# Substitutions in a nanobody against a phytoplasma DUF2963 protein

The target is a DUF2963 domain-containing protein from Candidatus Phytoplasma solani.

Target sequence: MVRPLKTINNQRRIKKMQKAKEYQTINYQSDGKTINFIEEFDPSTDKPVKTTFYQSDGTTVDYISEFDPSTRKIVKVTNFQQDGTTVDSISDFDPSTGKKVKTINYRSDGTIIDIFNF

Starting nanobody, numbered sequentially rather than by an antibody scheme: QVQLVESGGGLVQAGGSLRLSCAASGYTLSDYGMGWFRQAPGKEREGVAAMRWSDGSTLYADSVKGRFTISRDKGKNTVYLQMDSLKPEDTATYYCAAESSVSVRRSRPHWGQGTQVTVSS

All structures and effects on binding described here are computed predictions, not laboratory measurements.

## Step 1: S107R and R108N

The CDR3 pair S107R and R108N comes out far behind the starting design in the prediction. Binder S107 only grazes the target, whereas R108 forms a salt bridge with target D88 and lies against target N105. The variant cannot be placed reliably. Losing the bridge is a plausible cause, though the new bulk at 107 could also matter.

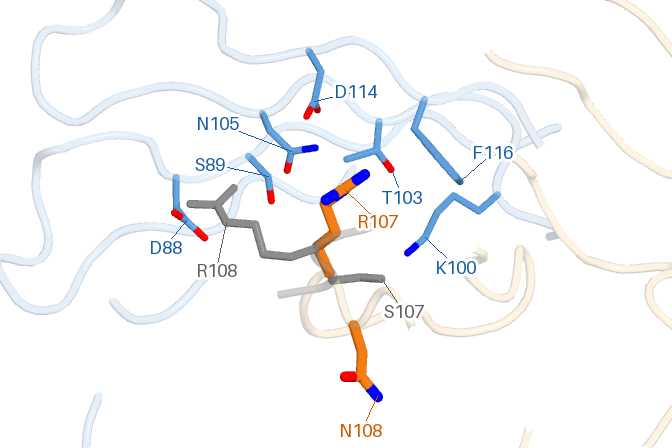
S107R and R108N, with old side chains in gray, new ones in orange, and target residues including D88, K100 and N105 in blue. Throughout, dashed lines are the polar contacts of just the one model drawn; some don't hold up in repeat predictions, and the text doesn't count them.

## Step 2: R106G

R106G, also in CDR3, is strongly disfavored by the calculation. The arginine pairs with target D88 and makes hydrogen bonds involving backbone atoms with target N79 and F80. With glycine, no dependable complex emerges. Removing the side chain entirely may both cost contacts and leave the loop too flexible.

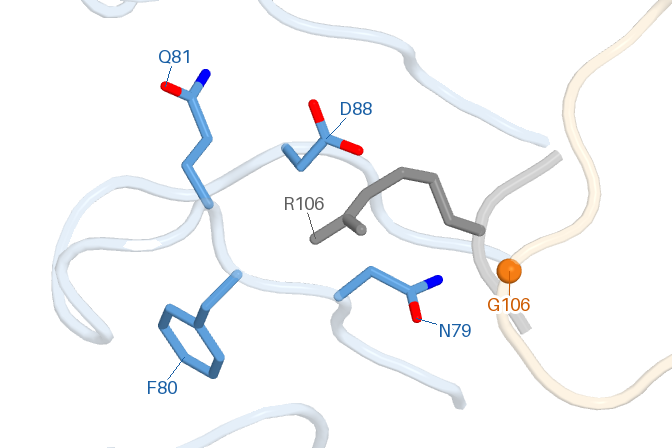
R106G with target N79, F80, Q81 and D88.

## Step 3: S103G and R105S

Combining S103G with R105S gives a poorer predicted binder. In the starting CDR3, S103 has a backbone hydrogen bond with target K100, while R105 bridges to target D62 and rests against target Y63. Serine has neither arginine's reach nor its charge, but the variant's placement is uncertain and either substitution could be responsible.

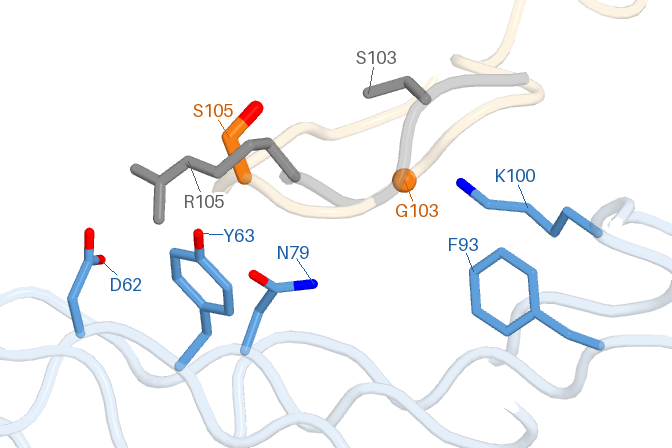
S103G and R105S with target D62, Y63, N79 and K100.

## Step 4: D55G

D55G, in CDR2, comes out ahead in the prediction and becomes the running best. It gives up a salt bridge with target K99, and the glycine makes no lasting contact. Elsewhere, however, binder R52 no longer sits against the like-charged target K99. Binder S101 gains a backbone-to-backbone hydrogen bond with target K100, and binder V102 and V104 meet target K99 and I74, respectively. The benefit therefore seems indirect, coming from less repulsion and a better seated CDR3.

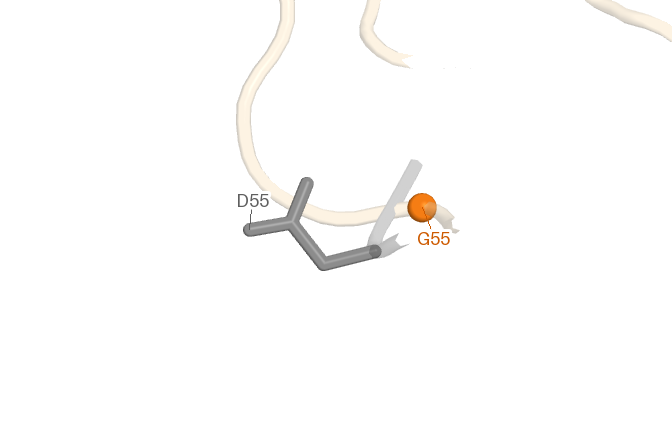
D55G, with the old binder laid onto the new pose and no target residue near enough to draw.

## Step 5: S100A and R108S

Together, S100A and R108S are predicted to be very harmful. In the running best, S100 has a backbone hydrogen bond with target K100, and R108 pairs with target D88 and hydrogen-bonds to target N105. The variant finds no convincing orientation. Alanine can keep a backbone bond, so suspicion falls on the lost arginine, although the pair does not isolate it.

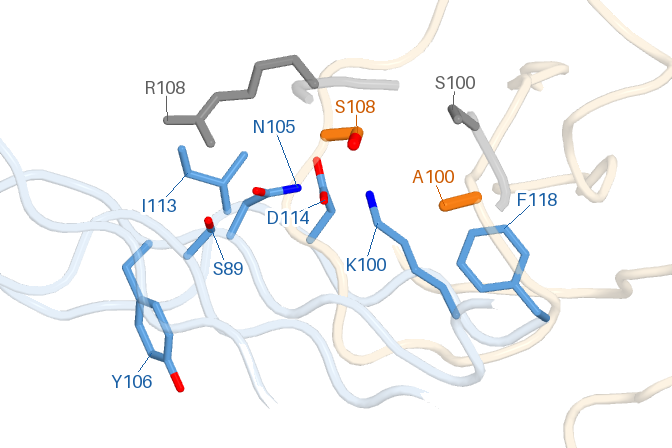
S100A and R108S laid onto the earlier design's pose, with target S89, K100, N105 and D114.

## Step 6: E99R

The CDR3 charge reversal E99R makes a much poorer predicted binder. The glutamate forms a salt bridge with target K100, hydrogen-bonds to target T103 and lies against target F116 and F118. Arginine would bring a longer, positive side chain beside that lysine, which may explain why no reliable complex is found.

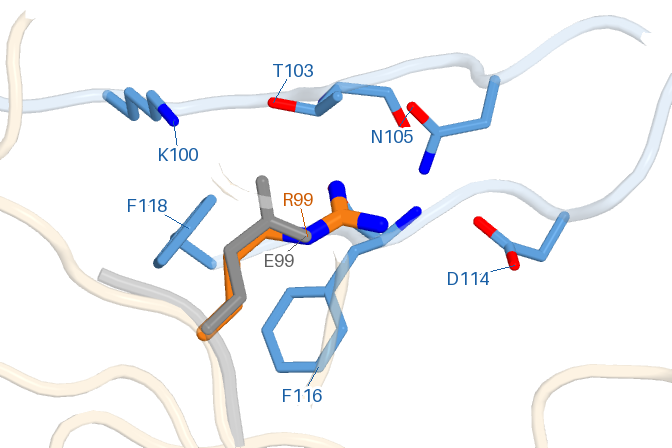
E99R laid onto the earlier design's pose, with target K100, T103, F116 and F118.

## Step 7: E99H and R108W

The calculation heavily disfavors E99H with R108W. Rings replace the binder side chains that pair with target K100 and D88, and the binding geometry becomes uncertain. Lost charge pairing and poorly fitting bulk are both reasonable explanations.

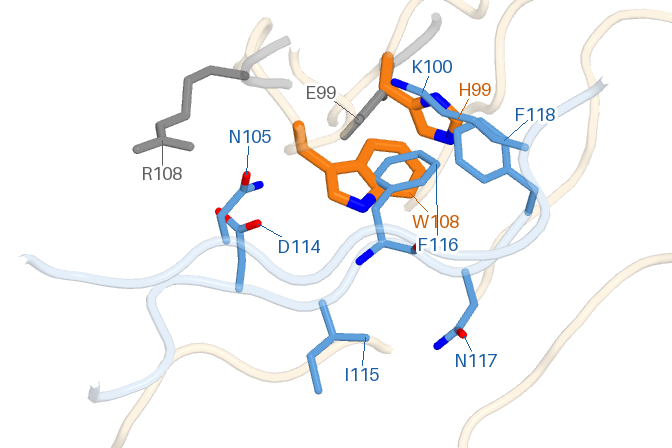
E99H and R108W laid onto the earlier design's pose, with target K100, N105, F116 and F118.

## Step 8: M34L and S103I

With M34L in CDR1 and S103I in CDR3, the design falls far behind in the prediction. Binder M34 only brushes target F116, and binder S103 has its backbone bond with target K100. A branched isoleucine might distort the loop, or leucine might disturb the nanobody's core. Without a trustworthy structure, the contacts cannot decide.

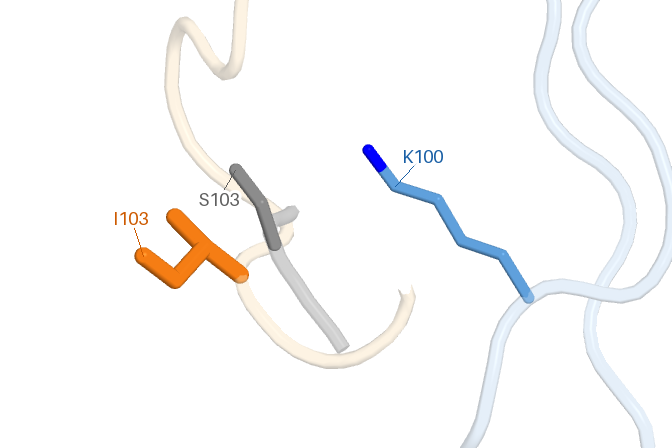
S103I with target K100.

## Step 9: R105H

On its own, R105H is predicted to do substantial harm. The arginine pairs with target D62, leans on target Y63 and hydrogen-bonds to target N79. Histidine is shorter and mostly neutral, so it probably cannot serve this patch of the target's strands, and the variant has no well-defined placement.

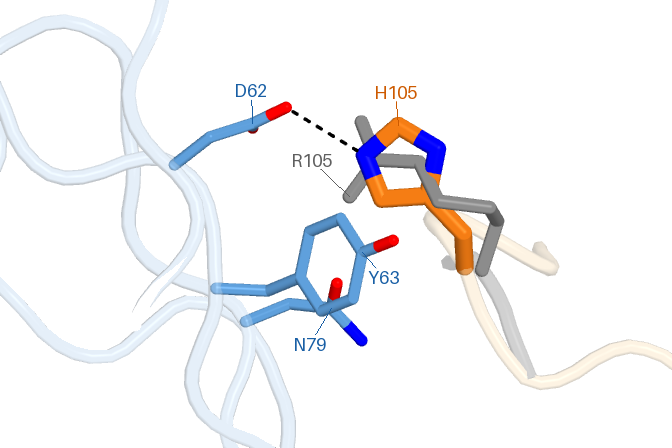
R105H with target D62, Y63 and N79.

## Step 10: R108E and P109A

R108E with P109A yields a far poorer predicted binder. Glutamate would put a negative charge where the arginine pairs with target D88, while alanine removes a proline that touches target F116 and presumably stiffens the end of CDR3. Either could account for the lack of a credible complex.

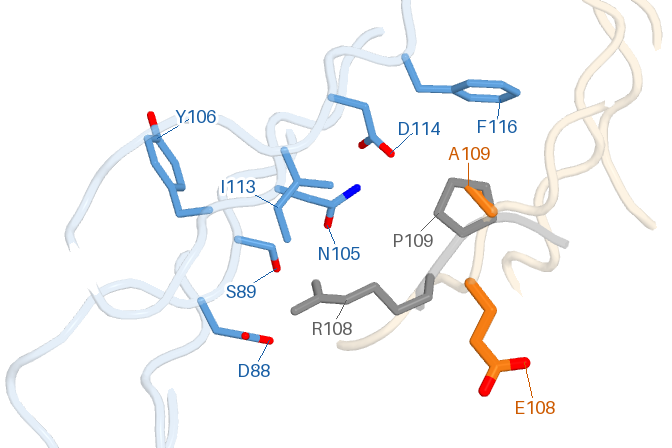
R108E and P109A with target D88, N105, D114 and F116.

## Step 11: R52Y and R106N

R52Y and R106N are favored by the calculation, and both join D55G in the running best. In CDR2, Y52 keeps the hydrogen bond to the backbone of target K100 and adds packing against target K99 and F118. A neutral aromatic ring plausibly suits this mix of lysine and phenylalanine better than arginine does. Binder A50 now reaches target F118 and binder S54 hydrogen-bonds to target K99, although the valine contacts gained in step 4 disappear.

Binder N106 loses the salt bridge to target D88 and has no persistent contact in this model. Arginine is thus dispensable here, so step 2 may say more about glycine than about charge. The contacts point toward the tyrosine, but the gain belongs to the pair.

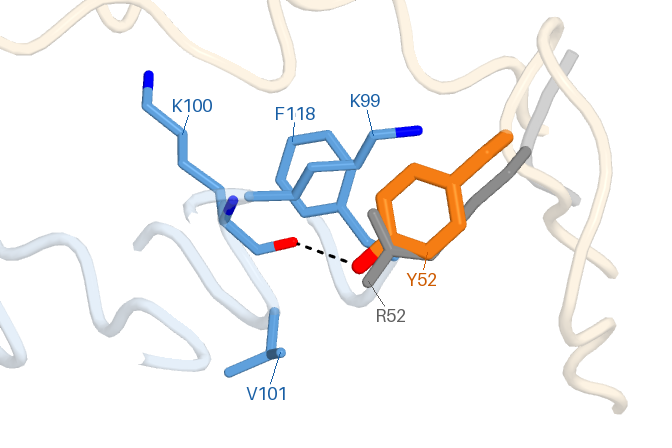
R52Y with target K99, K100, V101 and F118.

## Step 12: S103D and R105N

S103D plus R105N comes out far behind the running best in the prediction. Asparagine cannot reproduce the salt bridge from binder R105 to target D62. Aspartate at 103 might look attractive near target K100, but the serine's bond there involves backbone, and a charge need not help. The variant's position is unresolved, as is each substitution's share.

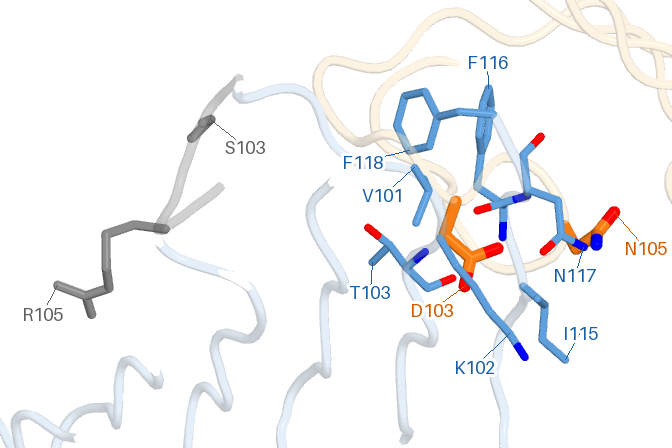
S103D and R105N laid onto the earlier design's pose, with target V101, K102, T103 and F116.

## Step 13: G35F and S101A

G35F and S101A produce a better predicted binder, and both are carried forward. In CDR1, glycine hardly reaches target F116, whereas phenylalanine lies against both target F116 and F118. Binder W111, in the framework, also gains contact with target F116. Binder A101 preserves the serine's backbone bond with target K100 and its contact with target F118.

Hydrogen bonds from binder E99 to target T103 and from binder R108 to target N105 are lost. Better burial of the target's aromatic rings probably outweighs that cost, though neither substitution is tested alone.

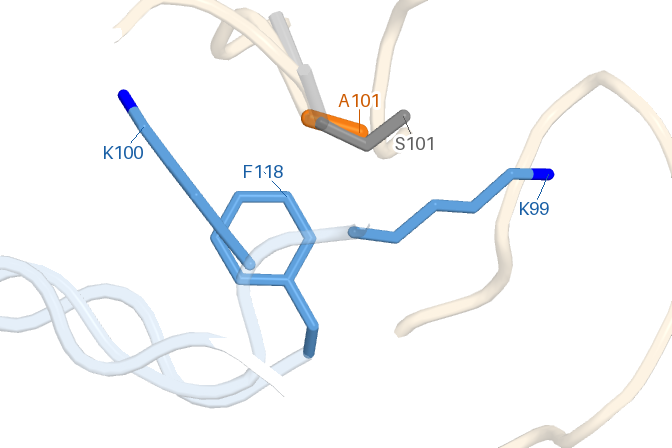
S101A with target K99, K100 and F118.

## Step 14: L59P

L59P, in CDR2, is predicted to be harmless but no improvement, so leucine stays. Leucine touches target N117 and F118, while proline keeps only the latter. This suggests that the contact with target N117 contributes little.

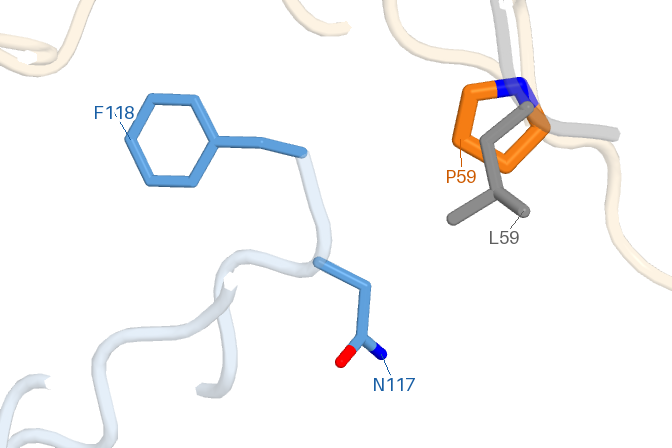
L59P with target N117 and F118.

## Step 15: S54A and S57I

The CDR2 pair S54A and S57I is strongly disfavored by the calculation. Alanine loses the hydrogen bond to target K99, and position 57 has no lasting target contact before or after. Binder A50 and L59 slip off target F118 and N117, respectively, while binder F35 picks up target N117. The missing hydroxyl and a shifted loop may contribute, but these modest changes do not fully explain so large a drop.

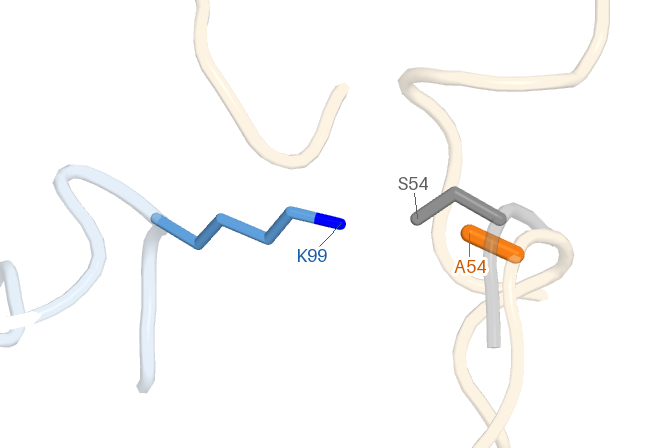
S54A with target K99.

## Step 16: S57M and N106L

A much poorer predicted binder results from S57M with N106L. In the current running best, N106 has settled against target N79 and S89 and hydrogen-bonds to target D88, a polar setting ill suited to leucine. The variant cannot be positioned with confidence. Binder S57 has no stable contact, yet this step and the previous one both make it larger and hydrophobic, so it may share the blame.

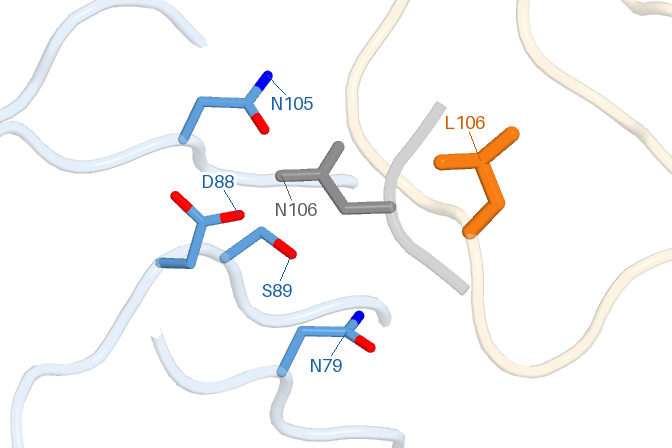
N106L with target N79, D88, S89 and N105.

## Step 17: E99Y and A101V

E99Y with A101V comes out behind in the prediction. Tyrosine lies against target T103 and F116 and hydrogen-bonds to target N105, but gives up the salt bridge with target K100 and contact with target F118. Valine retains alanine's contacts and also touches target K99. The new contacts apparently fail to repay the lost charge pair, although valine's bulk could also cost something.

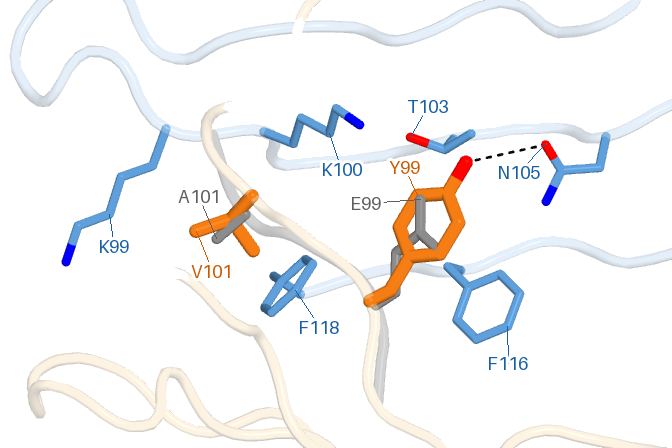
E99Y and A101V with target K99, K100, T103, N105, F116 and F118.

## The best design and what the target wants

The best design is that of step 13, carrying G35F, R52Y, D55G, S101A and R106N. It is a far better predicted binder than the start, with moderate confidence in its modelled interface.

Final sequence: QVQLVESGGGLVQAGGSLRLSCAASGYTLSDYGMFWFRQAPGKEREGVAAMYWSGGSTLYADSVKGRFTISRDKGKNTVYLQMDSLKPEDTATYYCAAESAVSVRNSRPHWGQGTQVTVSS

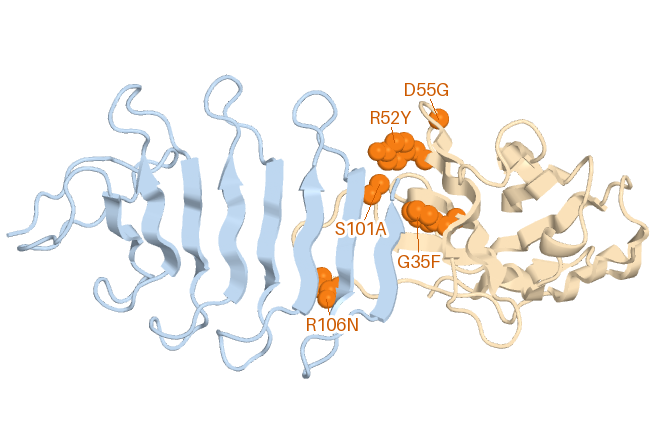
The final complex, with the target in pale blue, the binder in pale orange and side chains that differ from the start as orange spheres.

The predictions favor an aromatic and nonpolar cover over target F116 and F118, supplied by binder F35, F37, Y52 and W111 with A50, L59, A97, A101 and P109. Around target K99 and K100, they favor neutral hydrogen-bonding residues at binder 52 and 54, glycine at 55, glutamate at 99, and small residues at 100, 101 and 103, where backbone bonds hold CDR3 to the target.

Toward target D62, Y63, N79 and D88, they favor arginine at binder 105 and a polar side chain at 106. Binder R108 is prudent to keep: it is not among the final contacts and is never changed alone, but every variant replacing it falls far behind.

The clearest things to avoid, by these predictions, are arginine at binder 99, a shorter neutral residue at 105 and glycine at 106. Larger hydrophobic residues at 57, 103 and 106 also look unfavorable, though that evidence comes only from paired substitutions.